# Fitting a nanobody to a surface of helix and strand

How can a binder cover a nonpolar patch while satisfying the charges and exposed backbone around it? That is the problem posed by our target, a large polyvalent protein associated domain-containing protein from Eubacteriales, possibly represented here by a single domain.

Target sequence: MSDIEEILAALTPKWFDRATVYTGSEGEFRYRFRREKETVSAAVYTRLCYEKAEDVEEREFPRDEQGVESLRQWVAERYQSFLSSNKG

Starting nanobody: QVQLVESGGGLVQAGDSLRLSCAASGLTISNAIMGWFRQAPGREREFVASIDGYYGSTYGTDSVKGRFAISRDNAKNTMYLQMNSLKPEDTAVYYCAAFDGDEDGYISRYWGQGTQVTVSS

On the target, Ile7, Ala10, Trp15 and Tyr22 offer nonpolar surface. Acidic Asp3 and Glu6 lie on the first helix, Lys14, Asp17 and Arg18 form a charged rim, and a strand runs from Val21 to Glu26.

All structures here are computed, as is every verdict on whether a mutation strengthens, weakens or preserves binding. Residues are numbered sequentially along each chain, without an antibody numbering scheme. Each design mutates the incumbent, the best nanobody so far, and is compared with it.

## The target's Trp15 and its neighbours

The first design combines Ile33 to Trp in CDR1, Tyr55 to Trp in CDR2 and Ile107 to Trp in CDR3. It is a poorer predicted binder. Both original isoleucines rest against the target's Trp15, while Tyr55 lies along its Lys14 and Asp17. Bulky indole rings may crowd these sites, but the mutant cannot be placed reliably on the target, so its contacts are unknown.

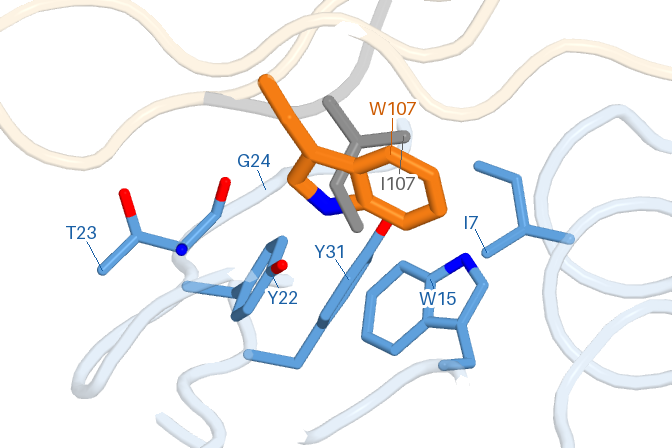
Ile107 to Trp near target Ile7, Trp15 and Tyr22, with the old side chain gray, the new one orange and target residues blue. Here and below, any dashes link polar atoms that lie close in one sampled model; the text follows the consensus of the predictions, so the two can differ.

Asn31 to Ser in CDR1 comes with Ser57 to Met in CDR2, and the predicted effect is negative. Asn31 makes a backbone hydrogen bond to the target's Arg18, which serine could in principle keep, and Ser57 only grazes target Thr12 and Lys14. The old contacts do not explain the loss, and the new ones are uncertain.

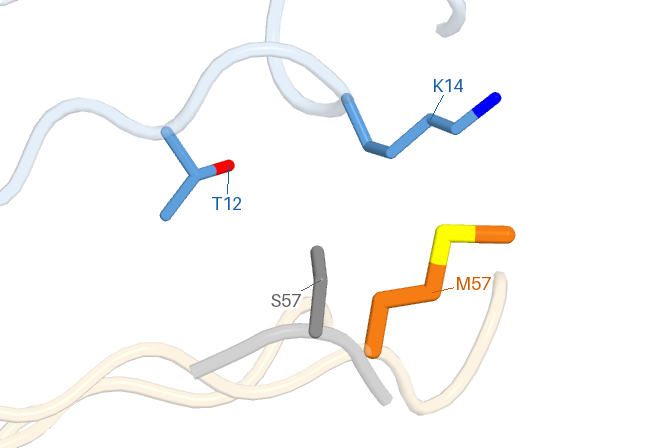
Ser57 to Met beside target Thr12 and Lys14.

Tyr55 to His, Ser57 to Tyr and, in CDR3, Gly101 to Tyr together give a poorer predicted binder. Histidine offers the target's Lys14 and Asp17 a smaller ring, while the tyrosines add bulk where there was little contact, at 101 beside target Tyr22. With no dependable model of the complex, the blame cannot be divided.

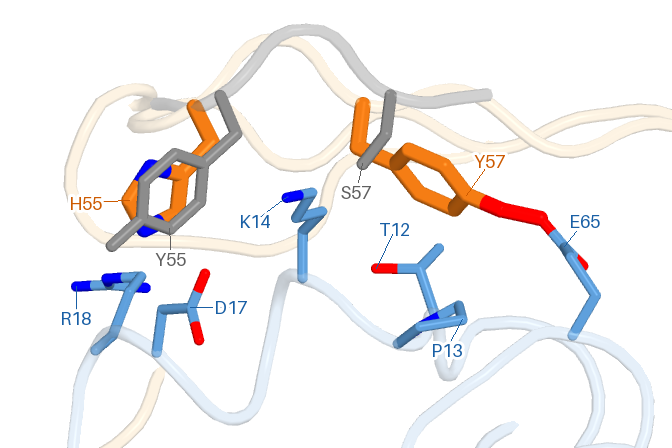
Tyr55 to His and Ser57 to Tyr near target Thr12, Lys14, Asp17 and Arg18.

For Ile33 to Trp with Asp52 to Gln in CDR2 and Phe99 to Tyr in CDR3, the predicted effect is negative. Asp52 is peripheral, but Phe99 sits centrally against target Glu6, Ile7, Ala10 and Trp15. A hydroxyl could be costly in such largely nonpolar surroundings, as could extra bulk at 33, though the mutant's placement is too uncertain to tell.

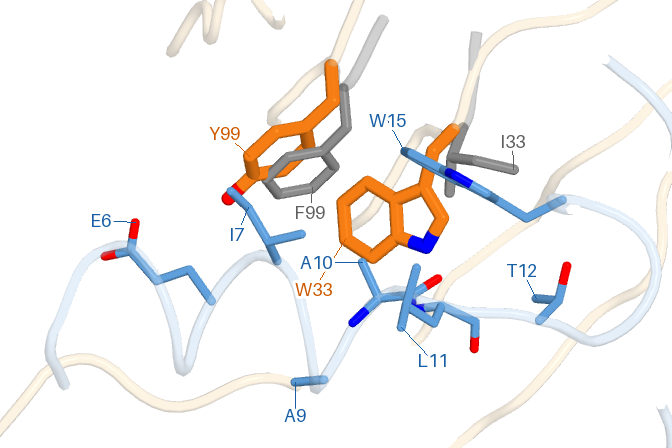
Phe99 to Tyr and Ile33 to Trp, laid onto the earlier design's pose, near target Ile7, Ala10 and Trp15.

## The target's Ala10 and strand edge

Ser50 to Thr, alone in CDR2, makes a poorer predicted binder. The serine nestles against target Ala10 and hydrogen-bonds to its backbone. Threonine keeps the hydroxyl and adds only a methyl group, which suggests there is little spare room, although no trustworthy structure confirms a clash.

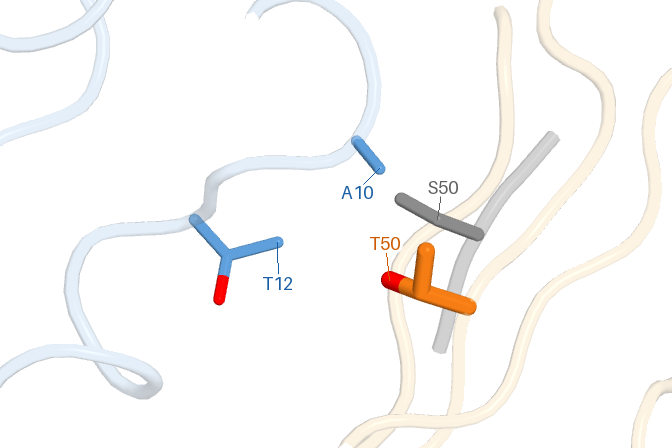
Ser50 to Thr beside target Ala10 and Thr12.

Next come Tyr59 to Asp in CDR2 and Gly105 to Ser and Tyr106 to Ser in CDR3. Their predicted effect is negative. Tyr59 hydrogen-bonds to target Glu69 and leans on target Arg72, so aspartate gives up a ring and may bring like charges together. Gly105 makes a backbone-to-backbone hydrogen bond with target Thr23, which Tyr106 merely brushes. The new arrangement is unresolved.

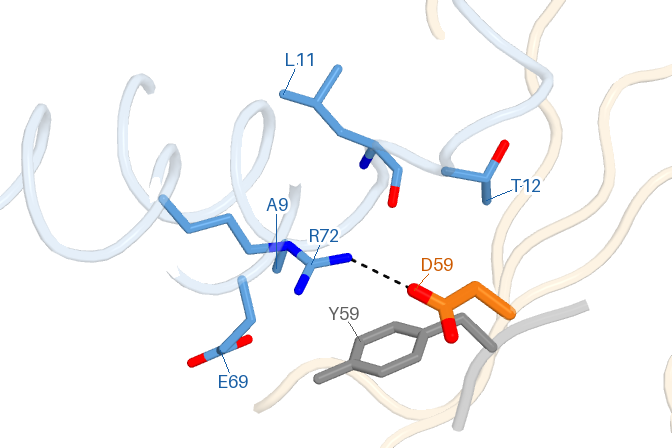
Tyr59 to Asp near target Thr12, Glu69 and Arg72.

Taken alone, Gly105 to Ser leaves predicted binding about the same, and the incumbent stays. A backbone bond to target Thr23 need not require glycine, although the model is too uncertain to show that it survives. The previous loss therefore probably owes more to the mutations at 59 and 106.

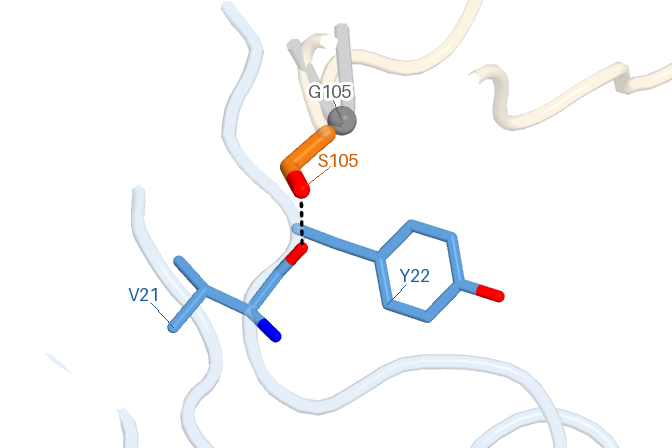
Gly105 to Ser near target Val21 and Tyr22.

Pairing Ser50 to Tyr with Gly105 to Val yields a poorer predicted binder, with no reliable placement. A large ring beside target Ala10 would aggravate the crowding inferred from threonine. Branched valine might also disturb the backbone pairing with target Thr23.

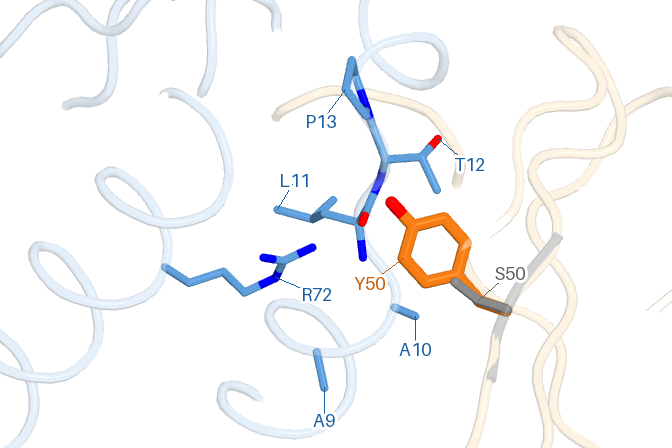
Ser50 to Tyr, laid onto the earlier design's pose, near target Ala9, Ala10 and Thr12.

The predicted effect of Ser57 to Met, Phe99 to Leu and Tyr106 to Glu is negative. Positions 57 and 106 have only marginal contacts to lose, whereas leucine may fail to fill the space that Phe99 occupies between the target's first helix and Trp15. This remains conjecture, since the mutations come together and the complex is poorly defined.

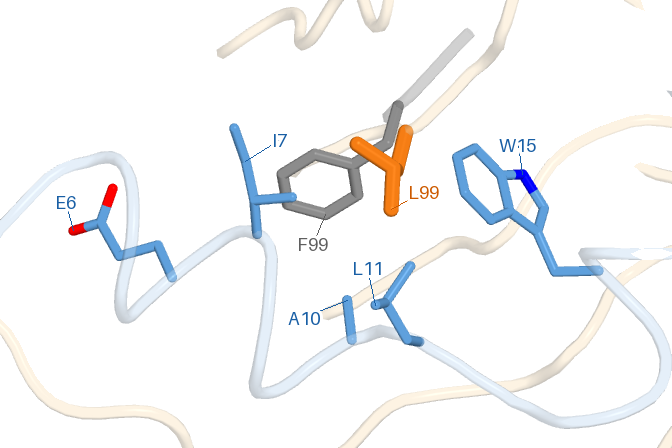
Phe99 to Leu among target Glu6, Ile7, Ala10 and Trp15.

With only Gly105 to Glu, the nanobody is a poorer predicted binder. Its contacts cannot be read with confidence. Since serine is tolerated, the likely difficulty is fitting a longer, charged side chain where the backbone approaches target Thr23.

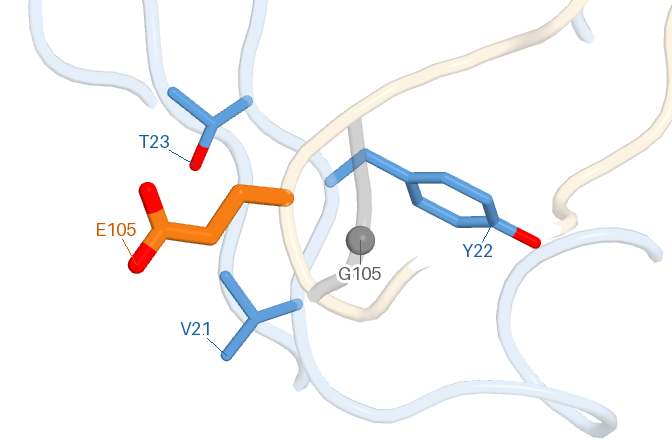
Gly105 to Glu near target Val21, Tyr22 and Thr23.

## The target's acidic residues and aromatic patch

Arg109 to Lys in CDR3 gives a better predicted binder and becomes the incumbent. Arginine forms a salt bridge and a hydrogen bond with target Asp3, the latter to its backbone, and touches target Ile7. Lysine gives up that hydrogen bond and the Ile7 contact but forms salt bridges with both Asp3 and Glu6 of the target, plausibly a better match to this acidic stretch. Elsewhere, the binder's Tyr54 and Tyr55 gain contact with target Arg18.

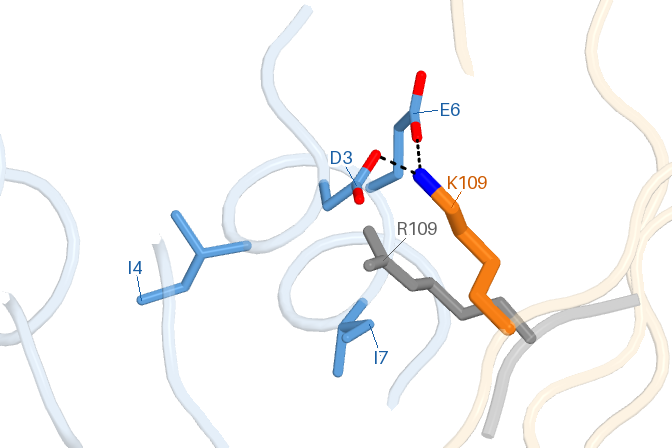
Arg109 to Lys near target Asp3, Glu6 and Ile7.

Ile33 to Leu, Gly101 to Gln and the reversal Lys109 to Arg have a large positive predicted effect, and all are carried forward. Leu33 meets the same target residues as isoleucine did, Ala10, Leu11 and Trp15, perhaps with a better fit. Where glycine hardly reached the target, Gln101 lies against its Tyr22 and hydrogen-bonds to the backbone of its Val21.

Arg109 now bridges to target Asp3 and Glu26 in place of Asp3 and Glu6. The binder's Tyr106 and Ile107 also gain contact with target Thr23, while Phe99 loses target Glu6 and Tyr106 loses target Gly24. No single mutation can take the credit, so this does not show that arginine outperforms lysine.

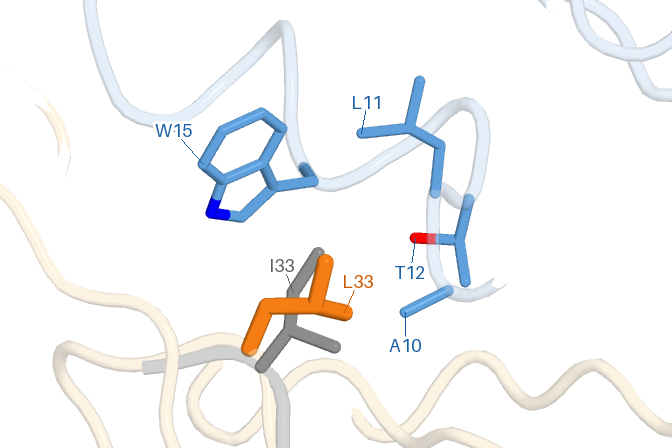
Ile33 to Leu against target Ala10, Leu11 and Trp15.

Ser57 to Val with Gln101 to Pro produces a better predicted binder, which takes over as the incumbent. Valine keeps serine's contact with target Lys14 and offers its hydrocarbon stem a more nonpolar partner. Proline sacrifices the bond to target Val21 but sets its ring against target Trp15 and Tyr22, and it may stiffen CDR3. Either mutation could drive the gain. Around them, the binder's Asn31 gains a hydrogen bond to target Arg18, while Asp52 loses a salt bridge to that arginine and settles against target Trp15.

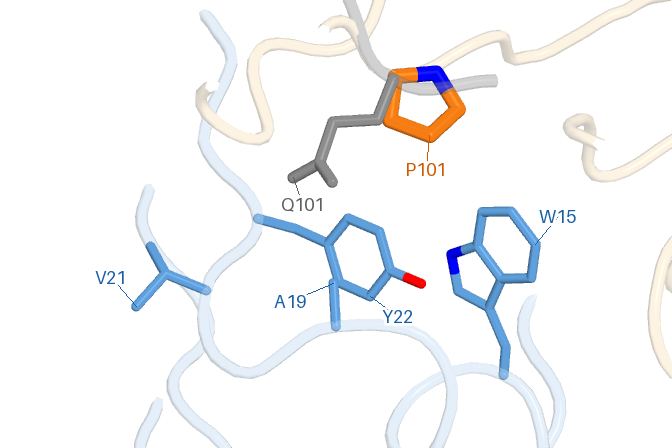
Gln101 to Pro near target Trp15, Val21 and Tyr22.

## The target's strand and charged rim

Tyr55 to His, Tyr106 to Asn and Ile107 to Val make a far poorer predicted binder. His55 retains target Lys14 and Asp17 but loses Arg18. Tyr106 lies across target Thr23 and Gly24 and hydrogen-bonds to Ser25, whereas asparagine manages only a hydrogen bond to Thr23. Val107 keeps the backbone pairing with Thr23 and adds contact with target Ile7 and Trp15, so the lost tyrosine surfaces are the likelier cause.

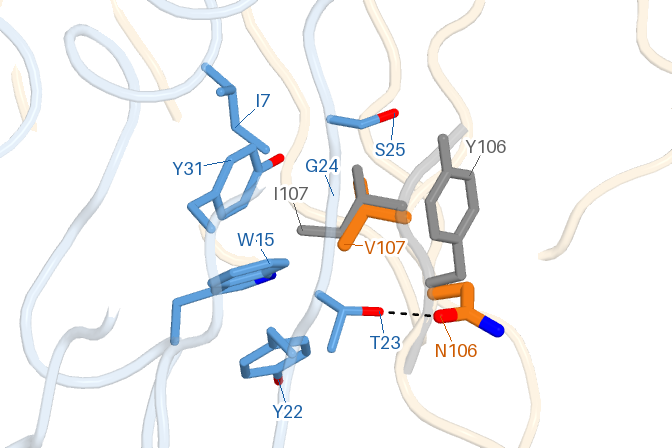
Ile107 to Val and Tyr106 to Asn near target Trp15, Tyr22, Thr23 and Ser25.

When Leu33 to Phe, Gly105 to Asn and Arg109 to Tyr are combined, the predicted effect is strongly negative. Tyrosine cannot reproduce the incumbent's salt bridge from Arg109 to target Glu26. Phenylalanine may crowd target Ala10 and Trp15, and asparagine may hinder the approach to target Thr23. No credible complex emerges to separate these possibilities.

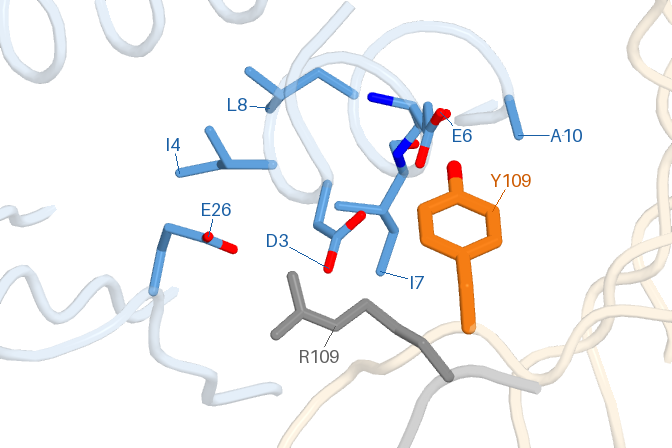
Arg109 to Tyr, laid onto the earlier design's pose, near target Asp3, Ile7 and Glu26.

A design carrying Asn31 to Arg, Pro101 to Leu and Arg109 to Asp is a much poorer predicted binder. Its placement is uncertain, but repulsion is plausible: Arg31 replaces a hydrogen-bond partner of target Arg18, and Asp109 puts an acid near target Asp3 and Glu26. Leucine also removes the compact ring beside target Trp15 and Tyr22.

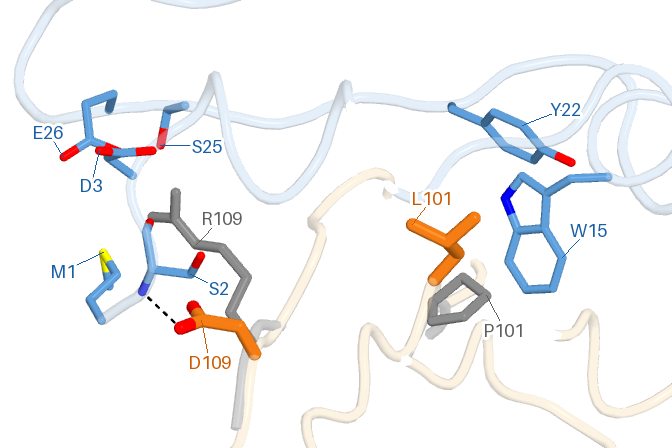
Arg109 to Asp and Pro101 to Leu near target Asp3, Trp15, Tyr22 and Glu26.

Asn31 to Asp, Tyr55 to Ala and Ile107 to Leu have a large negative predicted effect. Asp31 gains a salt bridge with target Arg18, and Leu107 preserves isoleucine's contacts with target Tyr22 and Thr23. Ala55, however, loses lasting contact with the target, where tyrosine covered Lys14, Asp17 and Arg18. That loss probably outweighs the new charge pair.

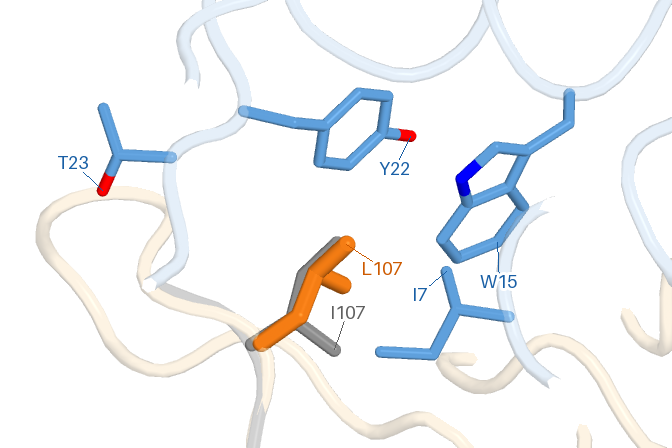
Ile107 to Leu near target Ile7, Trp15, Tyr22 and Thr23.

## What this target wants

The best design overall carries Ile33 to Leu, Ser57 to Val and Gly101 to Pro. It is a far better predicted binder than the starting nanobody, and its interface is modelled with confidence.

Final nanobody: QVQLVESGGGLVQAGDSLRLSCAASGLTISNALMGWFRQAPGREREFVASIDGYYGVTYGTDSVKGRFAISRDNAKNTMYLQMNSLKPEDTAVYYCAAFDPDEDGYISRYWGQGTQVTVSS

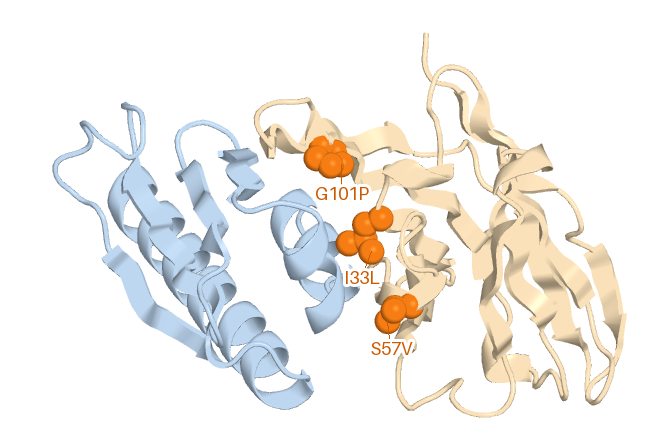
The final complex, with the target pale blue, the binder pale orange and side chains that differ from the start as orange spheres.

The predictions favor a closely fitted nonpolar centre: binder Leu33 and Phe99 over target Ala10, Pro101 against target Trp15 and Tyr22, and Ile107 beside that tyrosine. Small Ser50 suits the target's Ala10 backbone. Along the target's strand, they favor glycine or serine at binder position 105 and tyrosine at 106. At the charged rim, they favor the binder's broad Tyr55 with Val57 nearby, and near the target's acids, lysine or arginine at 109. The binder's framework residues Phe37, Glu44, Arg45, Phe47 and Trp111 meet the target's N-terminus and first helix, but remain untested.

The clearest things to avoid, each predicted from a lone mutation, are threonine at binder position 50 and glutamate at 105. Combined mutations also argue, less directly, against aromatic bulk at 33, replacing Phe99, shrinking Tyr55 or Tyr106, and removing the positive charge at 109.